Scientist: How does a nanobody grip a surface crowded with glutamates and lysines, when water already suits those side chains so well? The target is a CopY family transcriptional regulator from unclassified Candidatus Melainabacteria, possibly just one domain of it.

Target sequence: MNTKQGNLENIILNALWNLEENYHEEINVANIQFKINVNNKKWAYTTVKTVLDRLVEKKLVTRVKQGKKYCYRSKISRESAGETAIKNLLKRYYNDNFSEFLRAIEKVKDENLLVTTR

Starting nanobody: QVQLQESGGGLVQPGGSLRLSCAASGSTSSIYTMGWYRQVPGKERELVATINTHGRTLFADSARGRFTISRGNAKNTVYLQMNNLKPEDTAVYYCWSFSGSWSYEETWGQGTQVTVSS

Structure prediction before any mutation:
Amino acid sequence: MNTKQGNLENIILNALWNLEENYHEEINVANIQFKINVNNKKWAYTTVKTVLDRLVEKKLVTRVKQGKKYCYRSKISRESAGETAIKNLLKRYYNDNFSEFLRAIEKVKDENLLVTTR
Amino acid sequence: QVQLQESGGGLVQPGGSLRLSCAASGSTSSIYTMGWYRQVPGKERELVATINTHGRTLFADSARGRFTISRGNAKNTVYLQMNNLKPEDTAVYYCWSFSGSWSYEETWGQGTQVTVSS
Repeated sequence: MNTKQGNLENIILNALWNLEENYHEEINVANIQFKINVNNKKWAYTTVKTVLDRLVEKKLVTRVKQGKKYCYRSKISRESAGETAIKNLLKRYYNDNFSEFLRAIEKVKDENLLVTTR
Repeated sequence: QVQLQESGGGLVQPGGSLRLSCAASGSTSSIYTMGWYRQVPGKERELVATINTHGRTLFADSARGRFTISRGNAKNTVYLQMNNLKPEDTAVYYCWSFSGSWSYEETWGQGTQVTVSS
């Protein structure tokens, strides 16, 4: 997976899940764009639409036309996406060795605690 | 490993109502999104409605305002209440589910015929 392209896909998916949890209206490209353009981020509408349409092609997001605009829903839960990411890390970097993976998690946890407790 | 069973189709007069049911069996704990598509002969399947485990829905324009979608308490059954039916609603209606598990699999029912005719 392209790391830069995968990052924006994840940002958009997280925005979609957040909107689904807290926003009761139909979710379109502009809603997602507004959600991710916080903290001085400036993603163009066409860029957000392109990545959303790629997520539809990957069957991770459903879209439907309502009037002149497409509306979107996630097909997968945040939990399932996270579990899949964990399994992929295990396979790619740890040869499915759970002990090695847990050791790496503890190392990352210790570094994070040092940053947050300082 | 998910199986879908539809019921509730049939013949109804214009202005009438039908309730479609779909029961999922097998590895259902990974199902996040369920819904309904429909197909008129010679056309591609089109989305009618979806619902996720949090109750968030998505409707095609043709269904919005006339149809409702709901999910049973165990979340393994989905219902489509179709009101004010029109001849253009005549189609084979397919139950659909998307597994958010490792494989990201779509599952389709065998379809149930809905015919709206005087």

Colleague: It has to repay the cost of displacing that water, through charge pairing, hydrogen bonds or nonpolar packing. Every structure and outcome here comes from prediction rather than measurement. Numbering is sequential along each chain, with no antibody scheme, and each variant is built on the current lead, the best nanobody so far.

Scientist: What does W to Y at position 102, in CDR3, do?

Colleague: It ranks about level, so the starting design remains the current lead. Either ring lies against target K87, suggesting that the smaller aromatic covers this lysine adequately.

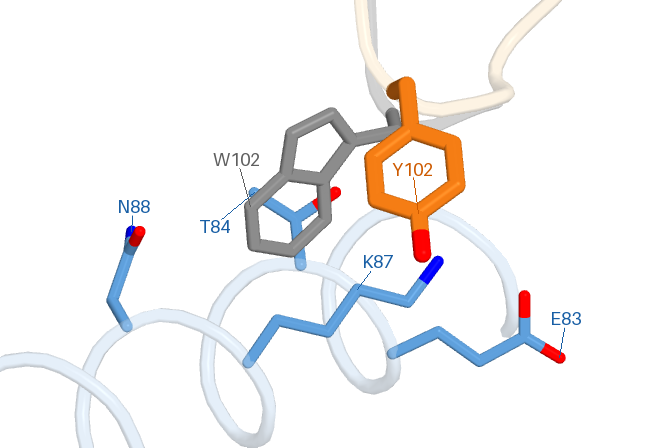
W to Y at position 102 near target K87 and N88, with the old side chain gray, the new one orange and target residues blue. In every panel, a dashed line is a polar contact in that particular model; only those that persist from model to model count as bonds in the text.

Scientist: And Y to F at position 32, with F to R at position 59?

Colleague: That pair ranks lower. In the current lead, Y32 of CDR1 rests on target K75, I76 and S77, while F59 of CDR2 hydrogen-bonds through its backbone to target Q66. The variant cannot be placed reliably, so the cost could lie in the lost hydroxyl or the added charge.

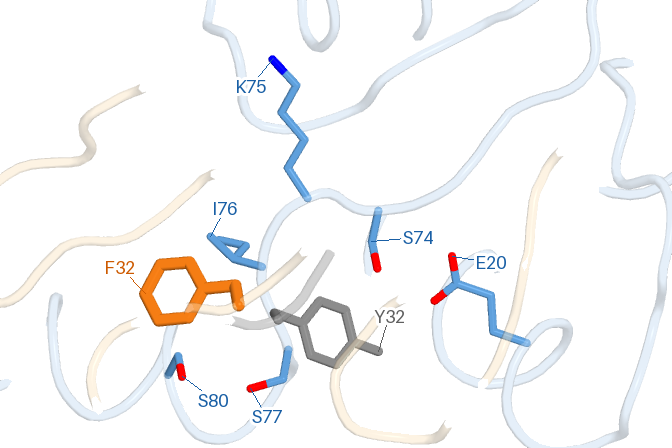
Y to F at position 32, beside target K75, I76 and S77.

Scientist: How about L to H at position 58 and E to M at position 106?

Colleague: Together they are computed to be unfavorable, and the binding geometry is uncertain. Histidine brings polarity to where binder L58 meets target V64 and R73. Methionine cannot keep the salt bridges from binder E106 to target K59 and K75. Either could matter.

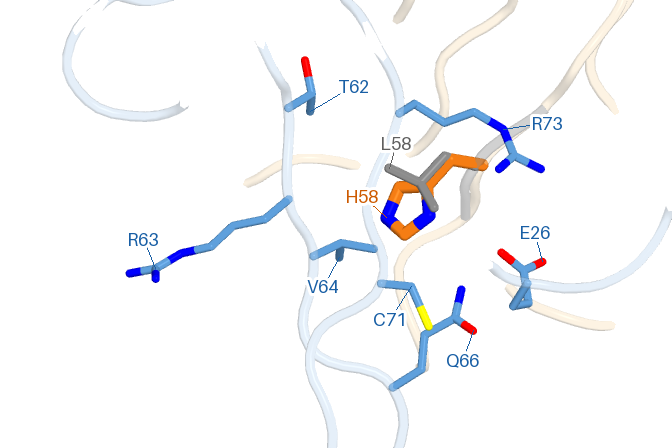
L to H at position 58, laid onto the earlier pose near target V64, C71 and R73.

Scientist: What about F to L at position 98 with E to Y at position 106?

Colleague: The variant is predicted to bind worse, with no dependable pose. CDR3 gives up both the ring lying on target K59, K75 and I76 and the carboxylate pairing with those lysines, which may loosen its hold on this basic patch.

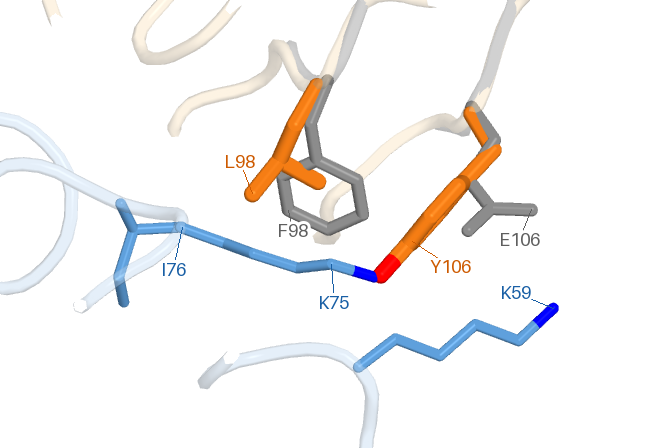
F to L at position 98 and E to Y at position 106, laid onto the earlier pose beside target K59, K75 and I76.

Scientist: In CDR2, what comes of H to Y at position 54 and R to L at position 56?

Colleague: They are expected to enhance affinity greatly, and this becomes the current lead. Binder H54 has no steady contact, whereas Y54 lies against target E21 and Y23. Binder R56 hydrogen-bonds to target H24 and the E20 backbone, whereas L56 nestles among target E20, Y23 and E25. Covering the tyrosine and the glutamates' carbon stems probably helps, though neither mutation can take the credit alone.

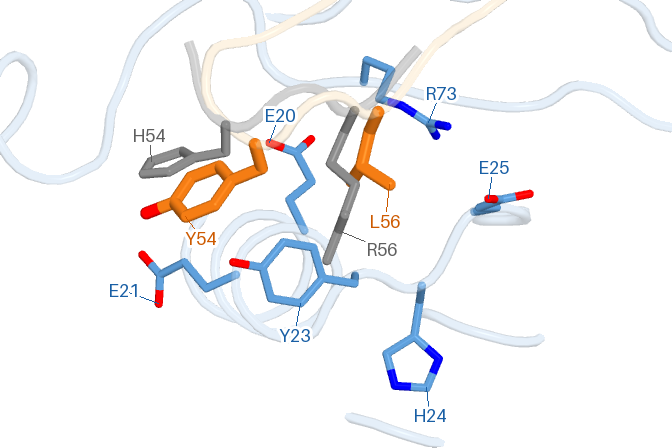
H to Y at position 54 and R to L at position 56, with target E20, E21, Y23 and E25.

Scientist: What happens with L to S at position 58?

Colleague: It ranks far lower, and no convincing pose emerges. Binder L58 sits against target V64, C71 and R73, all on strands. Serine is probably too small and polar to cover that largely nonpolar surface.

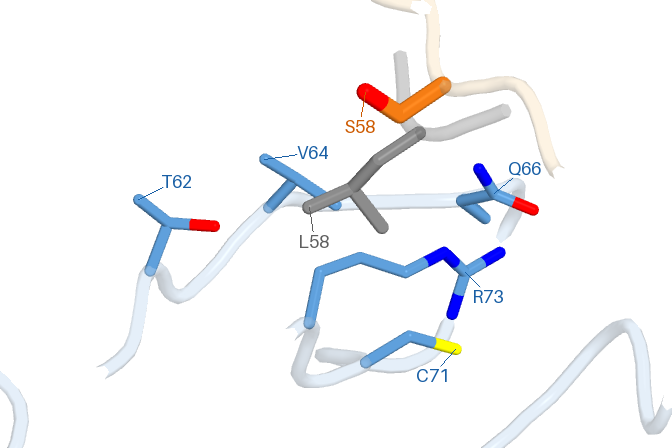
L to S at position 58, facing target V64, C71 and R73.

Scientist: And L to D at position 56 with F to T at position 98?

Colleague: These are predicted to destabilize the complex severely, leaving its arrangement unresolved. Aspartate puts a negative charge where the leucine meets target E20 and E25, so repulsion is plausible. Threonine also removes the ring covering target K75 and I76.

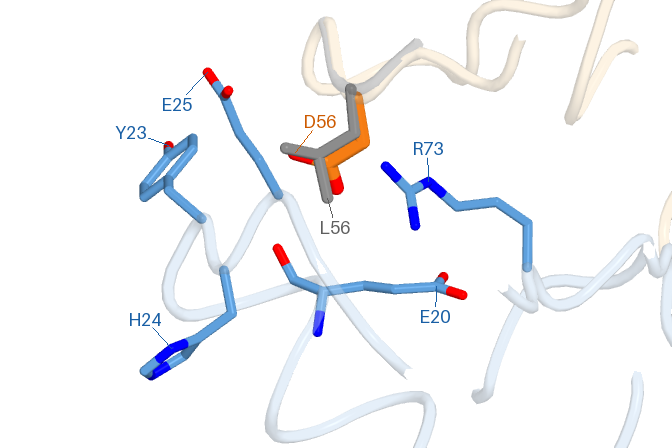
L to D at position 56, laid onto the earlier pose among target E20, Y23 and E25.

Scientist: What of F to V at position 98 with E to D at position 106?

Colleague: This variant ranks higher and becomes the current lead. Binder V98 only grazes target K75, giving up the phenylalanine's packing. However, binder E106 scarcely reaches that lysine in the preceding lead, and D106 forms a salt bridge with it. The shorter acid may position its charge better beside a smaller neighbor, but the two effects are not separated.

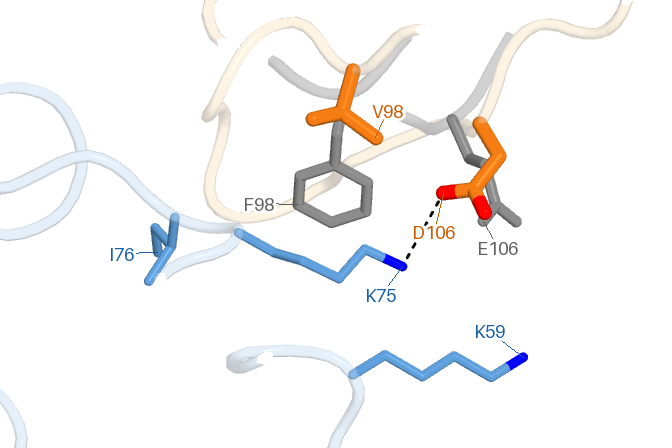
F to V at position 98 and E to D at position 106, near target K59, K75 and I76.

Scientist: How does Y to V at position 54 fare?

Colleague: It is predicted to bind much worse. Binder Y54 spreads across target E20, E21 and Y23, while V54 offers only a backbone hydrogen bond to Y23. As this mutation comes alone, it suggests that the ring's reach and broad face matter.

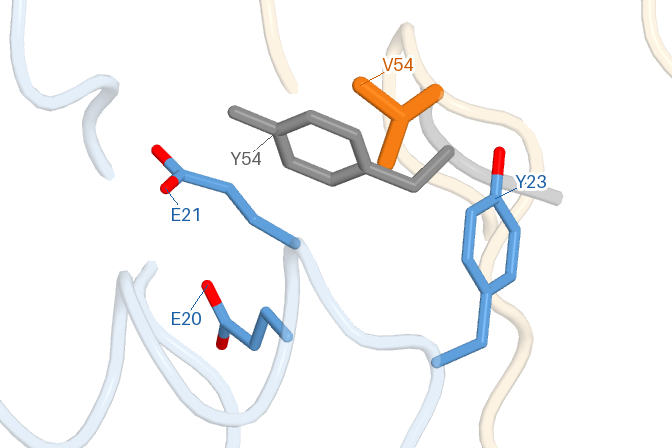
Y to V at position 54, beside target E20, E21 and Y23.

Scientist: Suppose two starting residues return, through L to R at position 56 and V to F at position 98?

Colleague: That is expected to reduce affinity. Binder R56 hydrogen-bonds to the target backbone at E20, E21 and Y23 but loses the leucine's contact with E25. Binder F98 again covers target K59, K75 and I76. These contacts look reasonable and do not readily explain the decline.

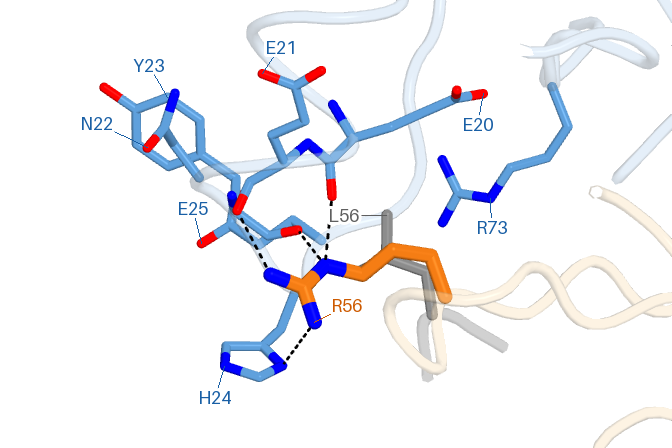
L to R at position 56, with target residues E20 through E25 and R73.

Scientist: What about L to D at position 56 alongside F to M at position 59?

Colleague: The pair is computed to be strongly unfavorable, with no trustworthy pose. Methionine could in principle keep binder F59's backbone bond to target Q66. Suspicion therefore falls again on an aspartate near target E20 and E25, although it is not isolated.

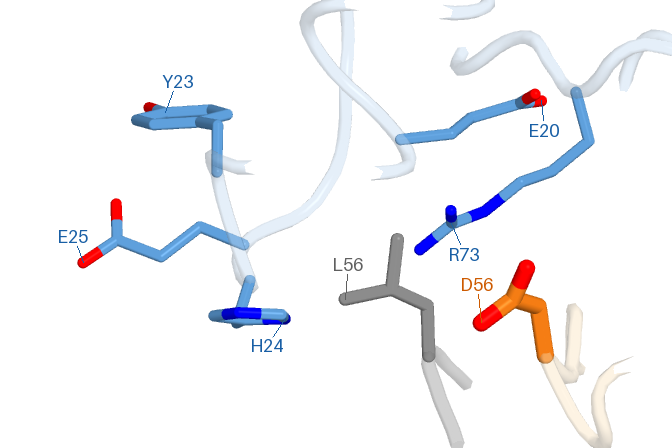
L to D at position 56, near target E20, Y23, H24 and E25.

Scientist: And L to N at position 56 with G to S at position 100?

Colleague: That variant ranks far lower. Binder N56 hydrogen-bonds to the target's E20 backbone and touches R73, but gives up Y23, H24 and E25. Binder Y54 also loses target E20 and Y23. In CDR3, G100's backbone bonds to target S77 disappear, and serine finds no steady partner. Either loop could account for the drop.

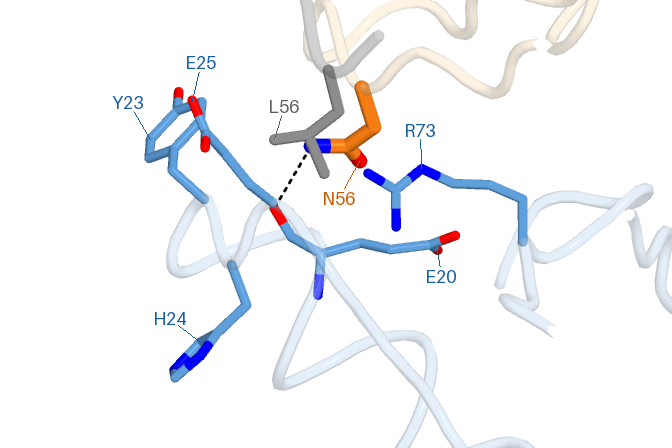
L to N at position 56, among target E20, Y23, E25 and R73.

Scientist: What follows from N to W at position 52 and V to D at position 98?

Colleague: They are expected to reduce affinity sharply. Binder N52 only brushes target E20 and R73, and a tryptophan may not fit there. Aspartate, replacing a light contact with target K75, might be costly to strip of water. Without a reliable pose, both ideas are tentative.

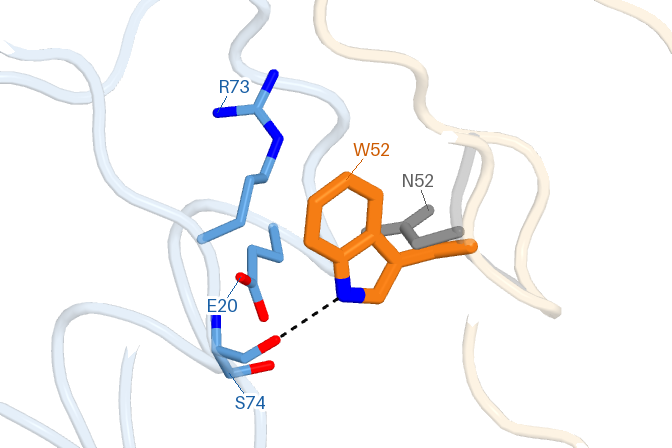
N to W at position 52, beside target E20, R73 and S74.

Scientist: How about G to V at position 100?

Colleague: It is predicted to stabilize the complex and is carried into the current lead. The glycine's backbone bonds to target S77 give way to valine packing against target S80, on a helix. Binder Y32 and N52 also gain hydrogen bonds to target E20, though Y32 loses one to target S74. Valine may supply nonpolar bulk that glycine and serine lack.

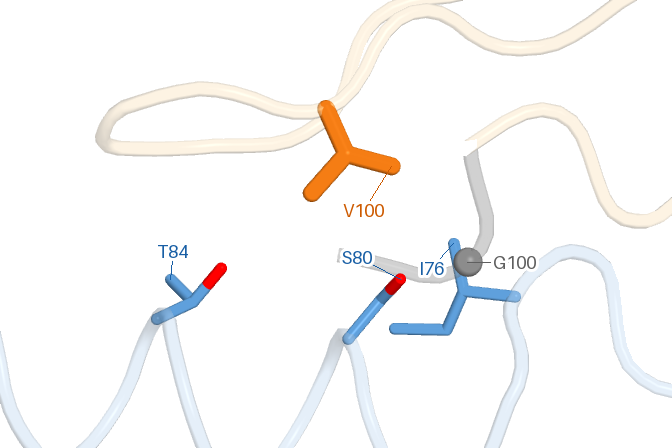
G to V at position 100 near target I76, S80 and T84, with the old binder laid onto the new pose.

Scientist: And Y to V at position 104?

Colleague: The ranking is essentially unchanged, so the current lead keeps its tyrosine. That CDR3 ring touches target L60 and I76, while valine reaches only I76. Binder V100 gains contact with target I76, which may compensate.

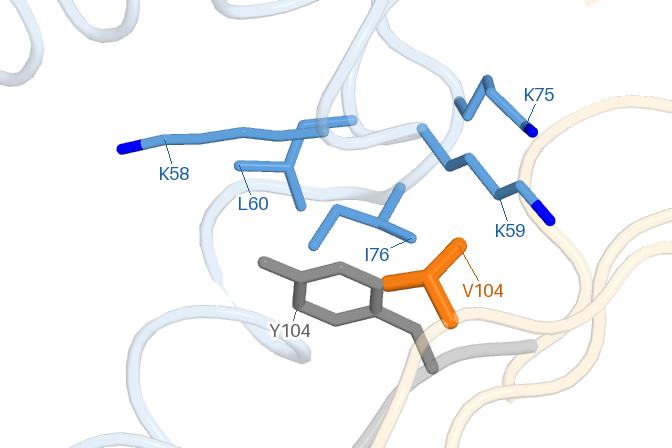
Y to V at position 104, near target L60 and I76.

Scientist: What do S to I at position 101 and D to Y at position 106 do?

Colleague: The variant is predicted to bind far worse, and its placement is uncertain. Binder S101 only skims target T84 and K87, where isoleucine adds bulk. Tyrosine cannot form binder D106's salt bridge with target K75. Every variant removing this acid ranks lower, but each carries another mutation too.

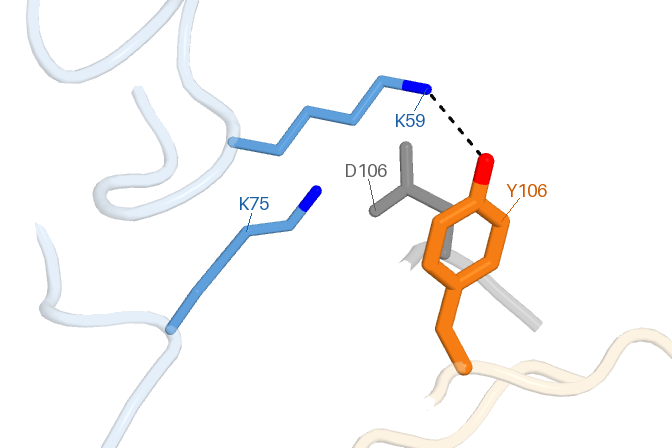
D to Y at position 106, facing target K59 and K75.

Scientist: What about L to N at position 58?

Colleague: It is computed to be highly unfavorable, with no settled pose. Asparagine is close to leucine in size but polar, so the patch formed by target V64, C71 and R73 appears to need nonpolar character as well as bulk.

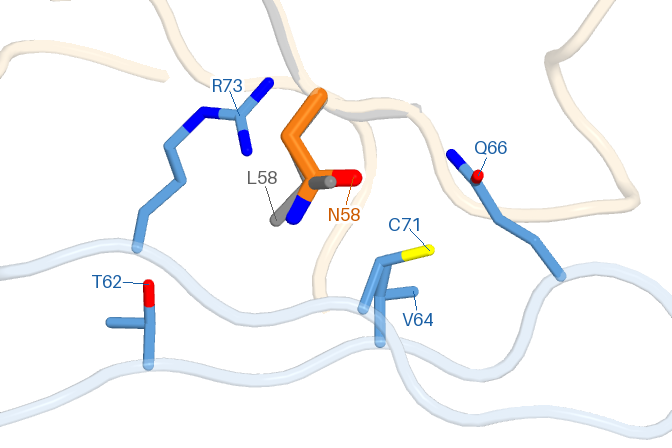
L to N at position 58, laid onto the earlier pose beside target V64, C71 and R73.

Scientist: Which design comes out best overall?

Colleague: The one combining H to Y at position 54, R to L at position 56, F to V at position 98, G to V at position 100 and E to D at position 106. It ranks far above the start, and its interface is predicted with confidence.

Final nanobody: QVQLQESGGGLVQPGGSLRLSCAASGSTSSIYTMGWYRQVPGKERELVATINTYGLTLFADSARGRFTISRGNAKNTVYLQMNNLKPEDTAVYYCWSVSVSWSYEDTWGQGTQVTVSS

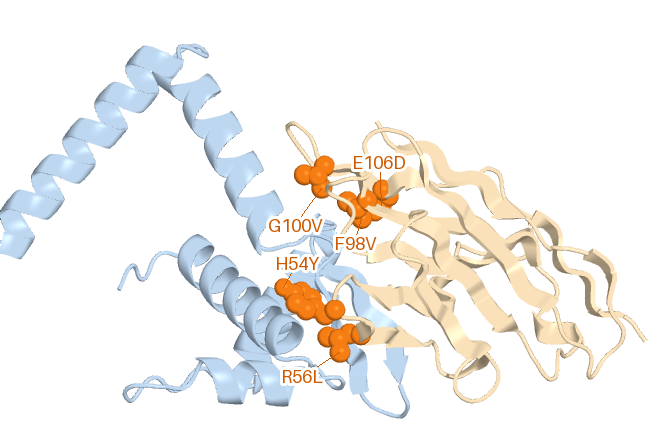
The whole final complex, with the target pale blue, the binder pale orange and side chains that differ from the start as orange spheres.

Scientist: So what does this target want from a binder?

Colleague: The predictions favor nonpolar packing from CDR2: tyrosine at 54 and leucine at 56 against the acidic stretch around target Y23, and leucine at 58 over target V64, C71 and R73. Single mutations support 54 and 58, while the case for 56 rests on pairs. In CDR3, they favor valine at 100 against target S80 and aspartate at 106 pairing with target K75, accompanied by valine at 98. Binder positions 102 and 104 seem more forgiving, accepting tyrosine and valine respectively.

The predictions argue against polar replacements at binder position 58 and against trading the ring at 54 for valine. Less certainly, they disfavor polar or charged residues at 56 and losing the acid at 106.